The target is translation initiation factor IF-1 from Acidobacteriota: MDSDGEGSAGRRAQVVGTVTETLPSAMYRVRLDDGPFVMVHIADRTDRNFVRILVGDRVRVELSPVDIGRGRIVGKI

The starting antibody Fv, numbered sequentially along each chain: VH: QVQLQQSGAELSKPGASVKMSCKASGYTFTDHLMHWIKQRPGQGLEWIGYILTDTGVPEYNQNFKDKATLTADKSSSTAYMELSSLTSEDSAVYYCARIELRSSYWGQGTTLTVSS VL: DIQLTQSPSSLAVSAGDNVTMSCKSSQSLYSSSYGRNLFAWYQQKPGQSPKLLIYWASNRYSGVPDRFTGSGSGTDFTLTISRVQVEDLAIYYCHQYFQLSTFGGGTKLEIK

Modelled complex:
């Protein structure tokens, strides 16, 4: 998602999807509401109790600005 | 500058396996995915899959799930692809590439010839 | 699976001509998540690796001359090359990255 250059906070837009699968190395497959799958990890936090993620959960994802099909979970809905 | 240096040409027999490499330089290897693409002589480009170079998790084109195995070695900044149970249909040029939302960087290709 | 169909499969033109080629997708490539069409054009000259020309359907990659124009949205995409030059001899591939990755079959551009 491109930032608005006129007064935007500079924050990446967050999108919503559904966790469909757990993957090795603490990765998850998420189907975004507009259809594609992305591979995601939980956003870096020092607190291990930040978010517990299960298949079926609705999650907020920040998409990679570089890599196709990659993002990070920044919250649970 | 970003460079992807692929291993040299391979000549193999049907039924064998081959492992080819793609050494990355000019950037932080683990910050970017690595894609692999097949091109048979006189034919178009066929996407094989990509690998997350930081975690080693691959994603495959369905047609290549039983043919290709993608791996990455962080310590040498090198991605690998192994092709198994080779047939003449595997004779092709194979590319590694960083294919990104706004940019693309390709290796020079590795030619594989499978002959009886 | 997303299929891309390129047309024509080949064409031959004279230097200085304008050229148009098309790529049709079996499903829309517009992503509301990215706010973009996840679609690209590549050029492959003889003996070379593919090179990115256009990303997000219409954005020229760094160093690509402005005679290359990408257009279209959703399922229908067009590459136009104005005032074709001899060095434009290549095969042109469309590419979708909406879901995984798919390349079109290519359009071969020749100079008469």

All structures and binding effects described here were predicted by computation, not measured in a laboratory.

## Step 1: Heavy-chain 33 and 54

Heavy-chain L33V + D54E was predicted to be harmless but brought no gain, and was not kept. In CDR-H1, L33 had rested against target D67, whereas the smaller valine met R70. In CDR-H2, the longer glutamate lost the salt bridge from D54 to target R70, suggesting that the bridge depended on reach as well as charge.

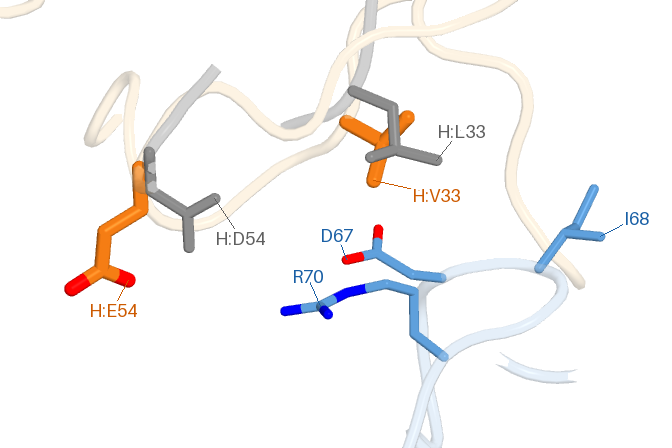
Heavy-chain L33V + D54E near target D67, I68 and R70, with old side chains gray, new ones orange and target residues blue. Here and below, any dashes link polar atoms that lie close in one sampled model; the text counts only contacts that most of the models share.

## Step 2: CDR-H2, H3 and L1

Heavy-chain Y50W + E100Y + L101V with light-chain Y34D came out far behind the starting design in the prediction. The original residues had touched target M39, V66, the P65–I68 stretch and L63, respectively. The variant could not be placed reliably on the target, so its contacts were unknown and no single change could be blamed.

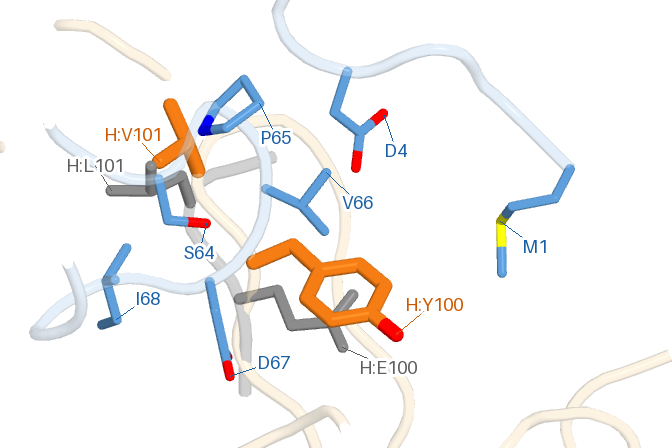
Heavy-chain L101V + E100Y beside target S64 through I68.

## Step 3: Heavy-chain 52 and 101

Heavy-chain L52F + L101I came out level in the prediction and was set aside. The larger F52 added target M27 to the leucine's partners, M39 and R70, although heavy-chain Y50 lost touch with M39. I101 kept the backbone hydrogen bond to target V66 and added contact with D67. Both sites appeared to tolerate another hydrophobic shape.

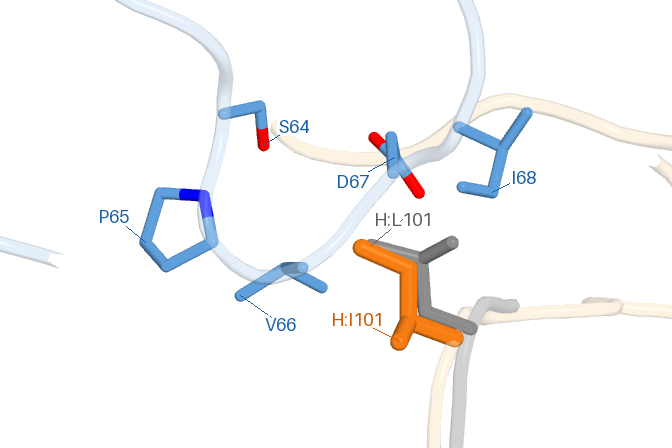
Heavy-chain L101I beside target S64 through I68.

## Step 4: CDR-H1, H2 and L1

With heavy-chain H32F + Y50I + L52E and light-chain S31Y, the design was far less likely to bind, by the model. Heavy-chain Y50 and L52 had covered target M39, and light-chain S31 had hydrogen-bonded to target D34. No dependable complex emerged. Placing a charge against the methionine may have been costly, but that change was not isolated.

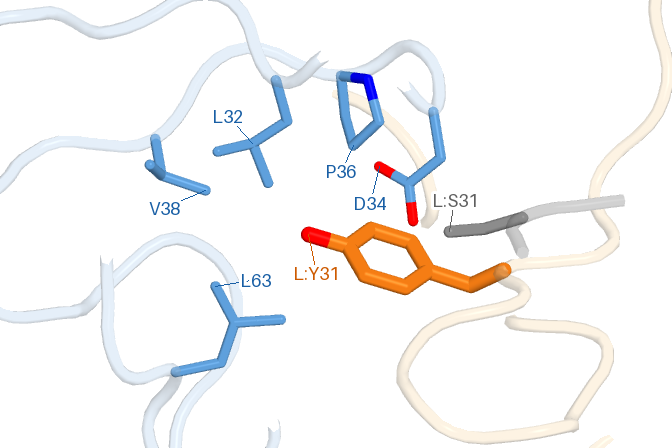
Light-chain S31Y near target L32, D34 and P36.

## Step 5: Heavy-chain 52 and CDR-L1

Heavy-chain L52D with light-chain S31N + S33I + Y34V was predicted to be very harmful. Heavy-chain 52 again became acidic beside target M39. The light-chain changes removed serine hydroxyls from around target D34 and shrank the residue lying against L63. Any of these could have mattered, as the new arrangement was too uncertain to interpret.

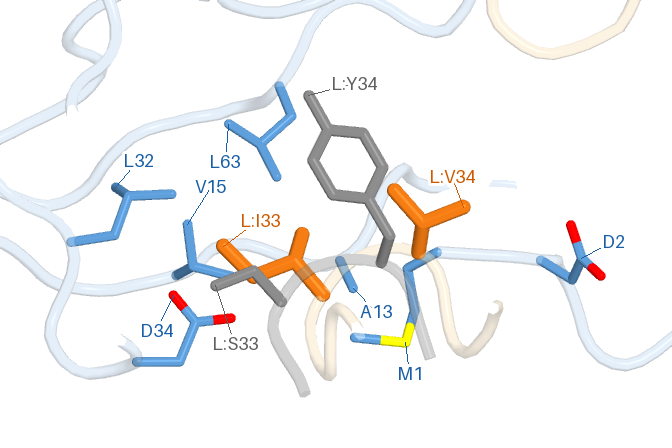
Light-chain S33I + Y34V laid onto the earlier design's pose, near target V15, D34 and L63.

## Step 6: Heavy-chain 54 and 100

Heavy-chain D54N + E100D came out behind in the prediction. Asparagine removed the charge that had paired with target R70. In CDR-H3, aspartate kept a negative charge near target D67 while offering less carbon surface to V66. These were plausible costs, though the model gave no trustworthy placement to confirm them.

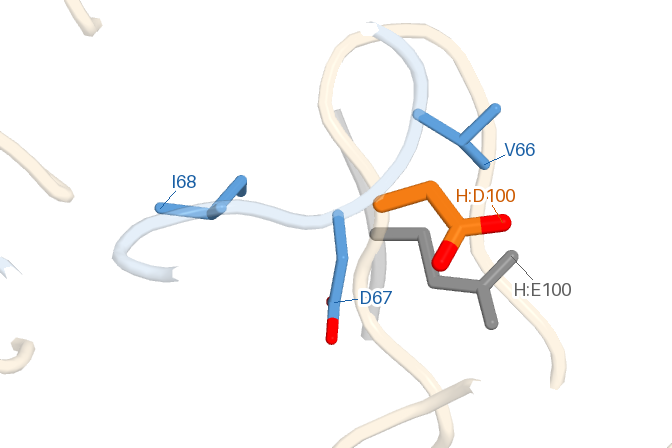
Heavy-chain E100D beside target V66, D67 and I68.

## Step 7: Heavy-chain 32 and light-chain 36

Heavy-chain H32Y with light-chain R36K was less likely to bind, by the model. The histidine had only grazed target V66 and D67, while tyrosine settled against V66. Heavy-chain E100 was also no longer close to the like charge of D67, and neither residue at light-chain 36 engaged the target consistently. The contacts did not explain the decline.

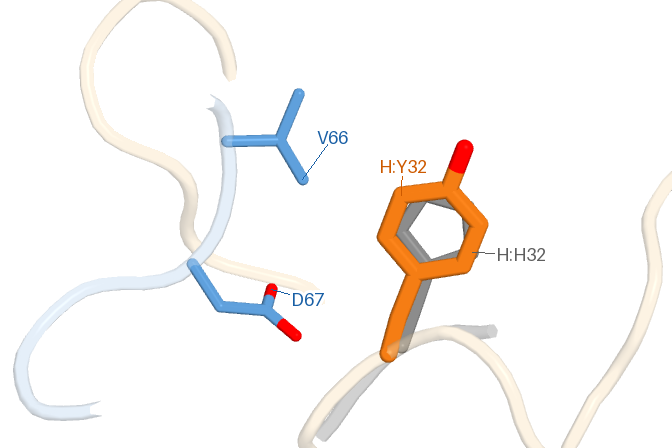
Heavy-chain H32Y near target V66 and D67.

## Step 8: Heavy-chain 31 and 54

Heavy-chain D31A + D54L was predicted to be harmful, and its position on the target was uncertain. D31 had merely brushed target D67, while D54 had paired with R70. Since step 1 had lost that salt bridge without a net penalty, the cost here may have come from removing the acidic group altogether, or from the alanine.

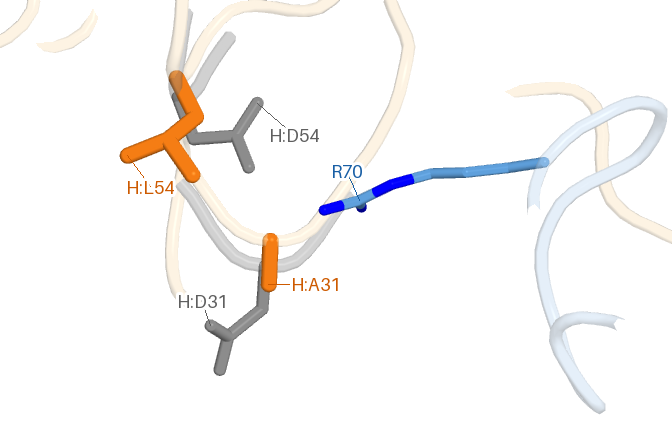
Heavy-chain D31A + D54L with target R70.

## Step 9: Heavy-chain 99 and light-chain 33

Heavy-chain I99R with light-chain S33R came out far behind in the prediction. I99 had sat at the edge of target I68, and S33 had touched target V15 and hydrogen-bonded to D34. Long, charged arginines may have fitted poorly beside these hydrophobic residues, despite the nearby acid, but there was no reliable structure in which to check.

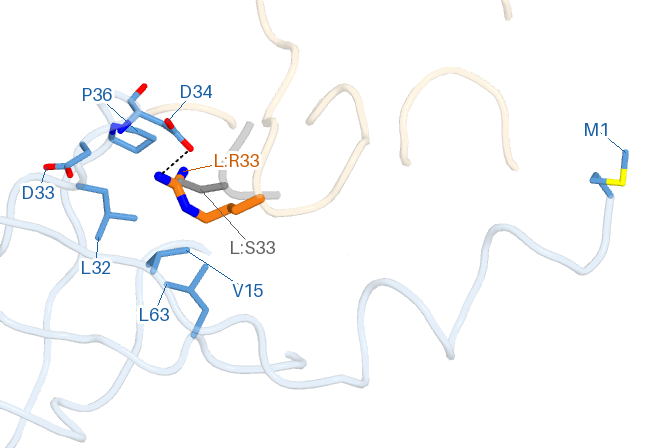
Light-chain S33R near target V15, D33 and D34.

## Step 10: Heavy-chain 59 and 100

By the model, heavy-chain E59V + E100W made the antibody far less likely to bind. Valine could not keep the salt bridge from E59 to target R29. Tryptophan removed a negative charge near target D67 but added considerable bulk beside V66. With no convincing complex, the lost bridge and possible crowding could not be told apart.

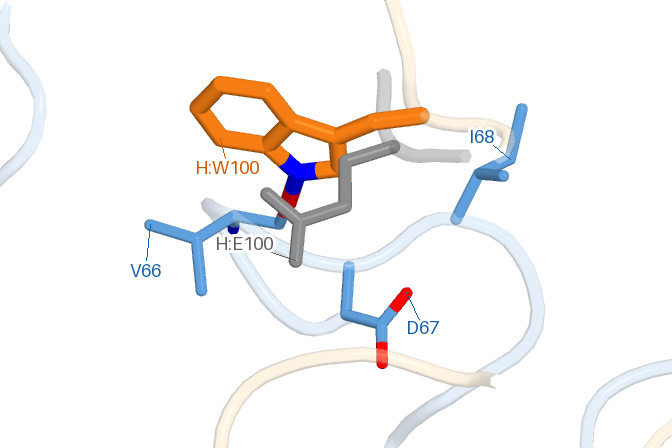
Heavy-chain E100W beside target V66, D67 and I68.

## Step 11: Heavy-chain 33 and light-chain 99

Heavy-chain L33N with light-chain Q99N came out ahead in the prediction and became the best design so far. Leucine had simply leaned on target D67, whereas N33 also made backbone hydrogen bonds involving D67 and I68. A small amide probably suited this loop because it could pair with exposed main-chain groups.

In CDR-L3, the shorter N99 gave up some packing with target F37 but kept the hydrogen bond to its backbone and the contact with P36. Light-chain S32 and Y34 also gained hydrogen bonds, to target D34 and the S64 backbone, respectively. The credit belonged to the pair of changes.

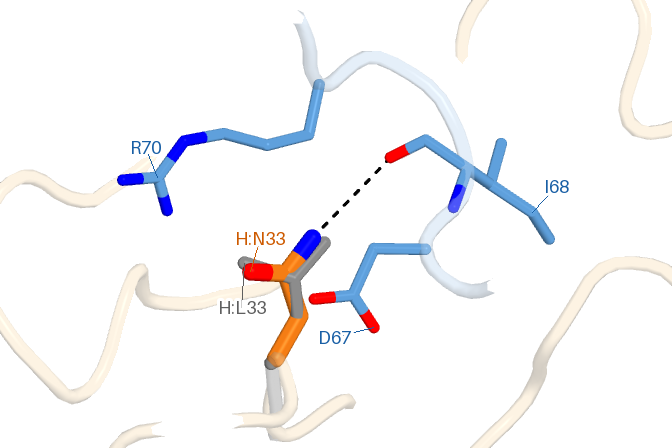
Heavy-chain L33N near target D67, I68 and R70.

## Step 12: CDR-H3, L1 and L3

Heavy-chain E100D with light-chain S31D + Y34F + N99M was predicted to be very harmful relative to the step 11 design. Light-chain D31 put an acid near target D34, and heavy-chain D100 kept one near D67. F34 and M99 lacked the polar groups suited to bonding with the target backbone at S64 and F37. Charge repulsion was a reasonable suspect, although the binding geometry remained unresolved.

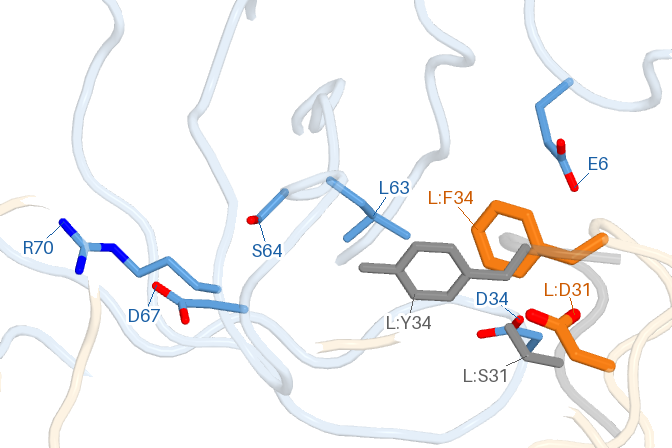
Light-chain Y34F + S31D laid onto the earlier design's pose, near target D34, L63 and S64.

## Step 13: CDR-H1, L1 and L3

Heavy-chain N33H with light-chain Y30W + Y34L + F98L came out far behind in the prediction. Histidine replaced the amide that had bonded to the target's D67–I68 loop, and leucines replaced the rings against target L63 and P36. Light-chain Y30 had made no lasting contact. The model could not settle on a complex, leaving the cause open.

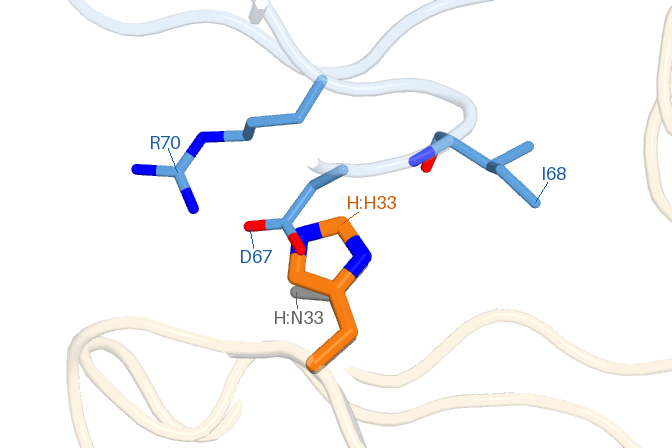
Heavy-chain N33H near target D67, I68 and R70.

## Step 14: Heavy-chain 32 and 100, light-chain 31 and 34

Heavy-chain H32Y + E100T with light-chain S31K + Y34F was more likely to bind, by the model, and became the best design so far. Heavy-chain T100 kept contact with target V66 without presenting a negative charge to D67, and Y32 also lay against V66. Heavy-chain I99 moved into contact with target I68 as L101 left it.

Light-chain K31 formed a salt bridge with target D34, which the serine had by then only skimmed, although neighboring S32 lost its hydrogen bonds to D34. Light-chain F34 gave up the bond to target S64 but touched A13 as well as L63. Because H32Y and Y34F had also appeared in losing variants, better charge matching was a likely explanation, though not an isolated one.

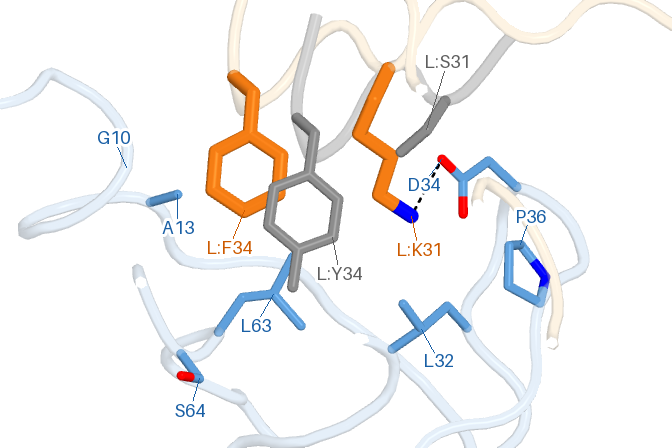
Light-chain Y34F + S31K near target A13, D34, L63 and S64.

## Step 15: Heavy-chain 55 and light-chain 98

Heavy-chain T55V with light-chain F98Y was predicted to be harmless, with no advantage over the step 14 design, which was retained. Valine, similar in shape to threonine, stayed against target S25 and M27 and gained a backbone hydrogen bond to S25. Y98 kept contact with target P36 and added hydrogen bonds to D34. The extra bonds may only have replaced bonds to water.

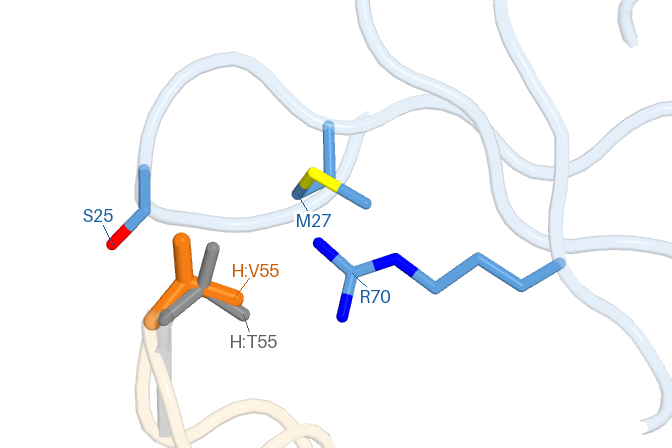
Heavy-chain T55V near target S25, M27 and R70.

## Step 16: Heavy-chain 55 and light-chain 100

Heavy-chain T55V with light-chain L100Y was predicted to be helpful and became the best design so far. V55 touched target S25 and M27, as threonine had. Light-chain L100 had scarcely reached target I68, whereas tyrosine rested against F37, giving that exposed ring an aromatic partner. Since T55V had brought no net gain in step 15, the tyrosine was the likelier contributor, though neither change was tried alone.

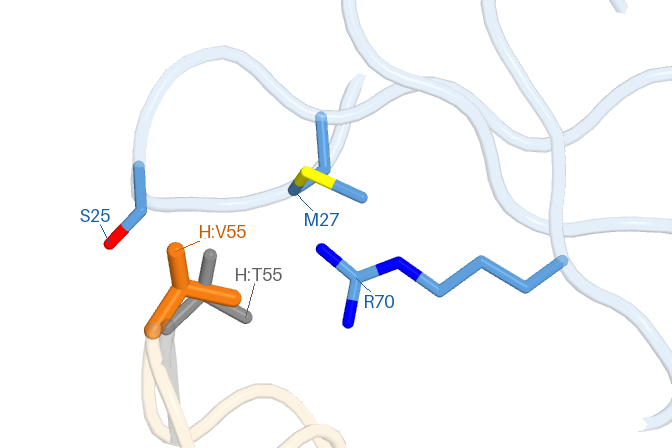
Heavy-chain T55V with target S25, M27 and R70.

## Step 17: Light-chain 33 and 98

Light-chain S33L + F98H came out behind the step 16 design in the prediction. Serine had lightly touched target A13, V15 and L63, while leucine pressed against these and Q14. H98 still met target P36. The contacts alone did not account for the loss, although the more polar histidine may have been a poorer partner for proline.

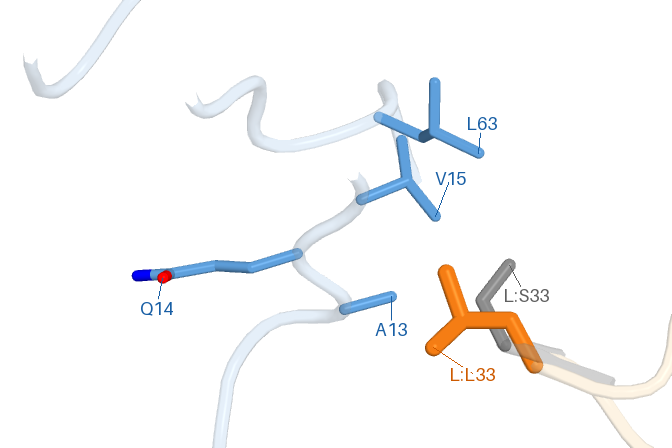
Light-chain S33L near target A13, Q14, V15 and L63.

## Step 18: Heavy-chain 99 and light-chain 36

Heavy-chain I99P with light-chain R36Y left the prediction essentially unchanged and was not carried forward. Proline preserved the nonpolar contact with target I68, and light-chain 36 still had no stable partner on the target. Heavy-chain Y32 reached target D2 and heavy-chain R98 formed a salt bridge with it, while heavy-chain V57 lost contact with M39. These shifts may have offset one another.

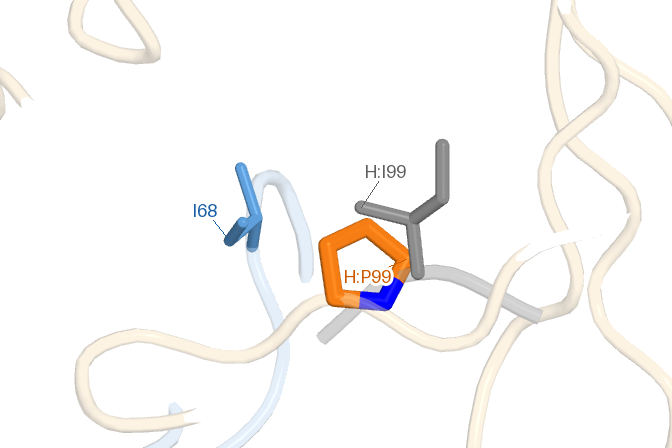
Heavy-chain I99P beside target I68.

## What the predictions favored

The best design overall came from step 16 and carried heavy-chain H32Y + L33N + T55V + E100T and light-chain S31K + Y34F + Q99N + L100Y. It came out far ahead of the start in the prediction, with a confidently modelled interface.

Its sequence was: VH: QVQLQQSGAELSKPGASVKMSCKASGYTFTDYNMHWIKQRPGQGLEWIGYILTDVGVPEYNQNFKDKATLTADKSSSTAYMELSSLTSEDSAVYYCARITLRSSYWGQGTTLTVSS VL: DIQLTQSPSSLAVSAGDNVTMSCKSSQSLYKSSFGRNLFAWYQQKPGQSPKLLIYWASNRYSGVPDRFTGSGSGTDFTLTISRVQVEDLAIYYCHQYFNYSTFGGGTKLEIK

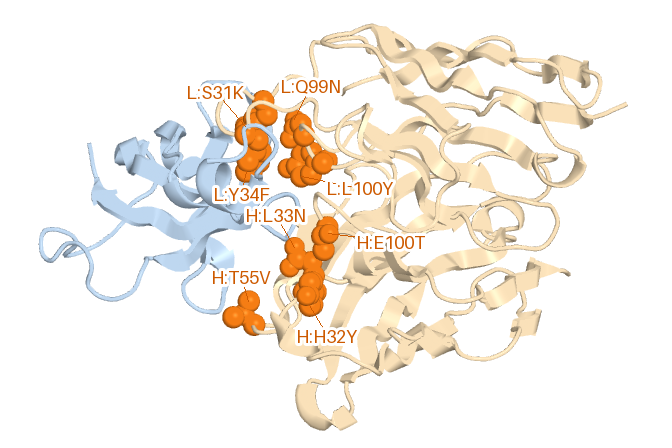
The final complex, with the target pale blue, the binder pale orange and side chains that differ from the start shown as orange spheres.

Along the target's P65–G69 loop, the predictions favored backbone hydrogen bonding surrounded by nonpolar contact. Heavy-chain N33 supplied a small amide, Y50 bonded to the G69 backbone, and hydrophobic L101 paired its backbone with V66. Heavy-chain Y32 and the small, neutral T100 flanked V66, while heavy-chain I99 and light-chain Y97 covered I68.

Around target M27 and M39, the favored surface was hydrophobic, formed by heavy-chain Y50, L52, V55 and V57 and edged by acidic D54 and E59 facing R70 and R29. On the light chain, the predictions favored positive K31 opposite target D34, aromatic F34 against L63, aromatic F98 and Y100 against P36 and F37, and an amide at 99 for the F37 backbone.

The features to avoid were inferred only from combined changes. They were acids at heavy-chain 52 or light-chain 31, aspartate or large rings at heavy-chain 100, loss of the acids at heavy-chain 54 and 59, arginine at heavy-chain 99, bulky residues at light-chain 33, and nonaromatic residues at light-chain 34. Added contacts did not reliably help, and the predictions favored designs that matched the target's charges and offered partners to its exposed backbone and hydrophobic side chains.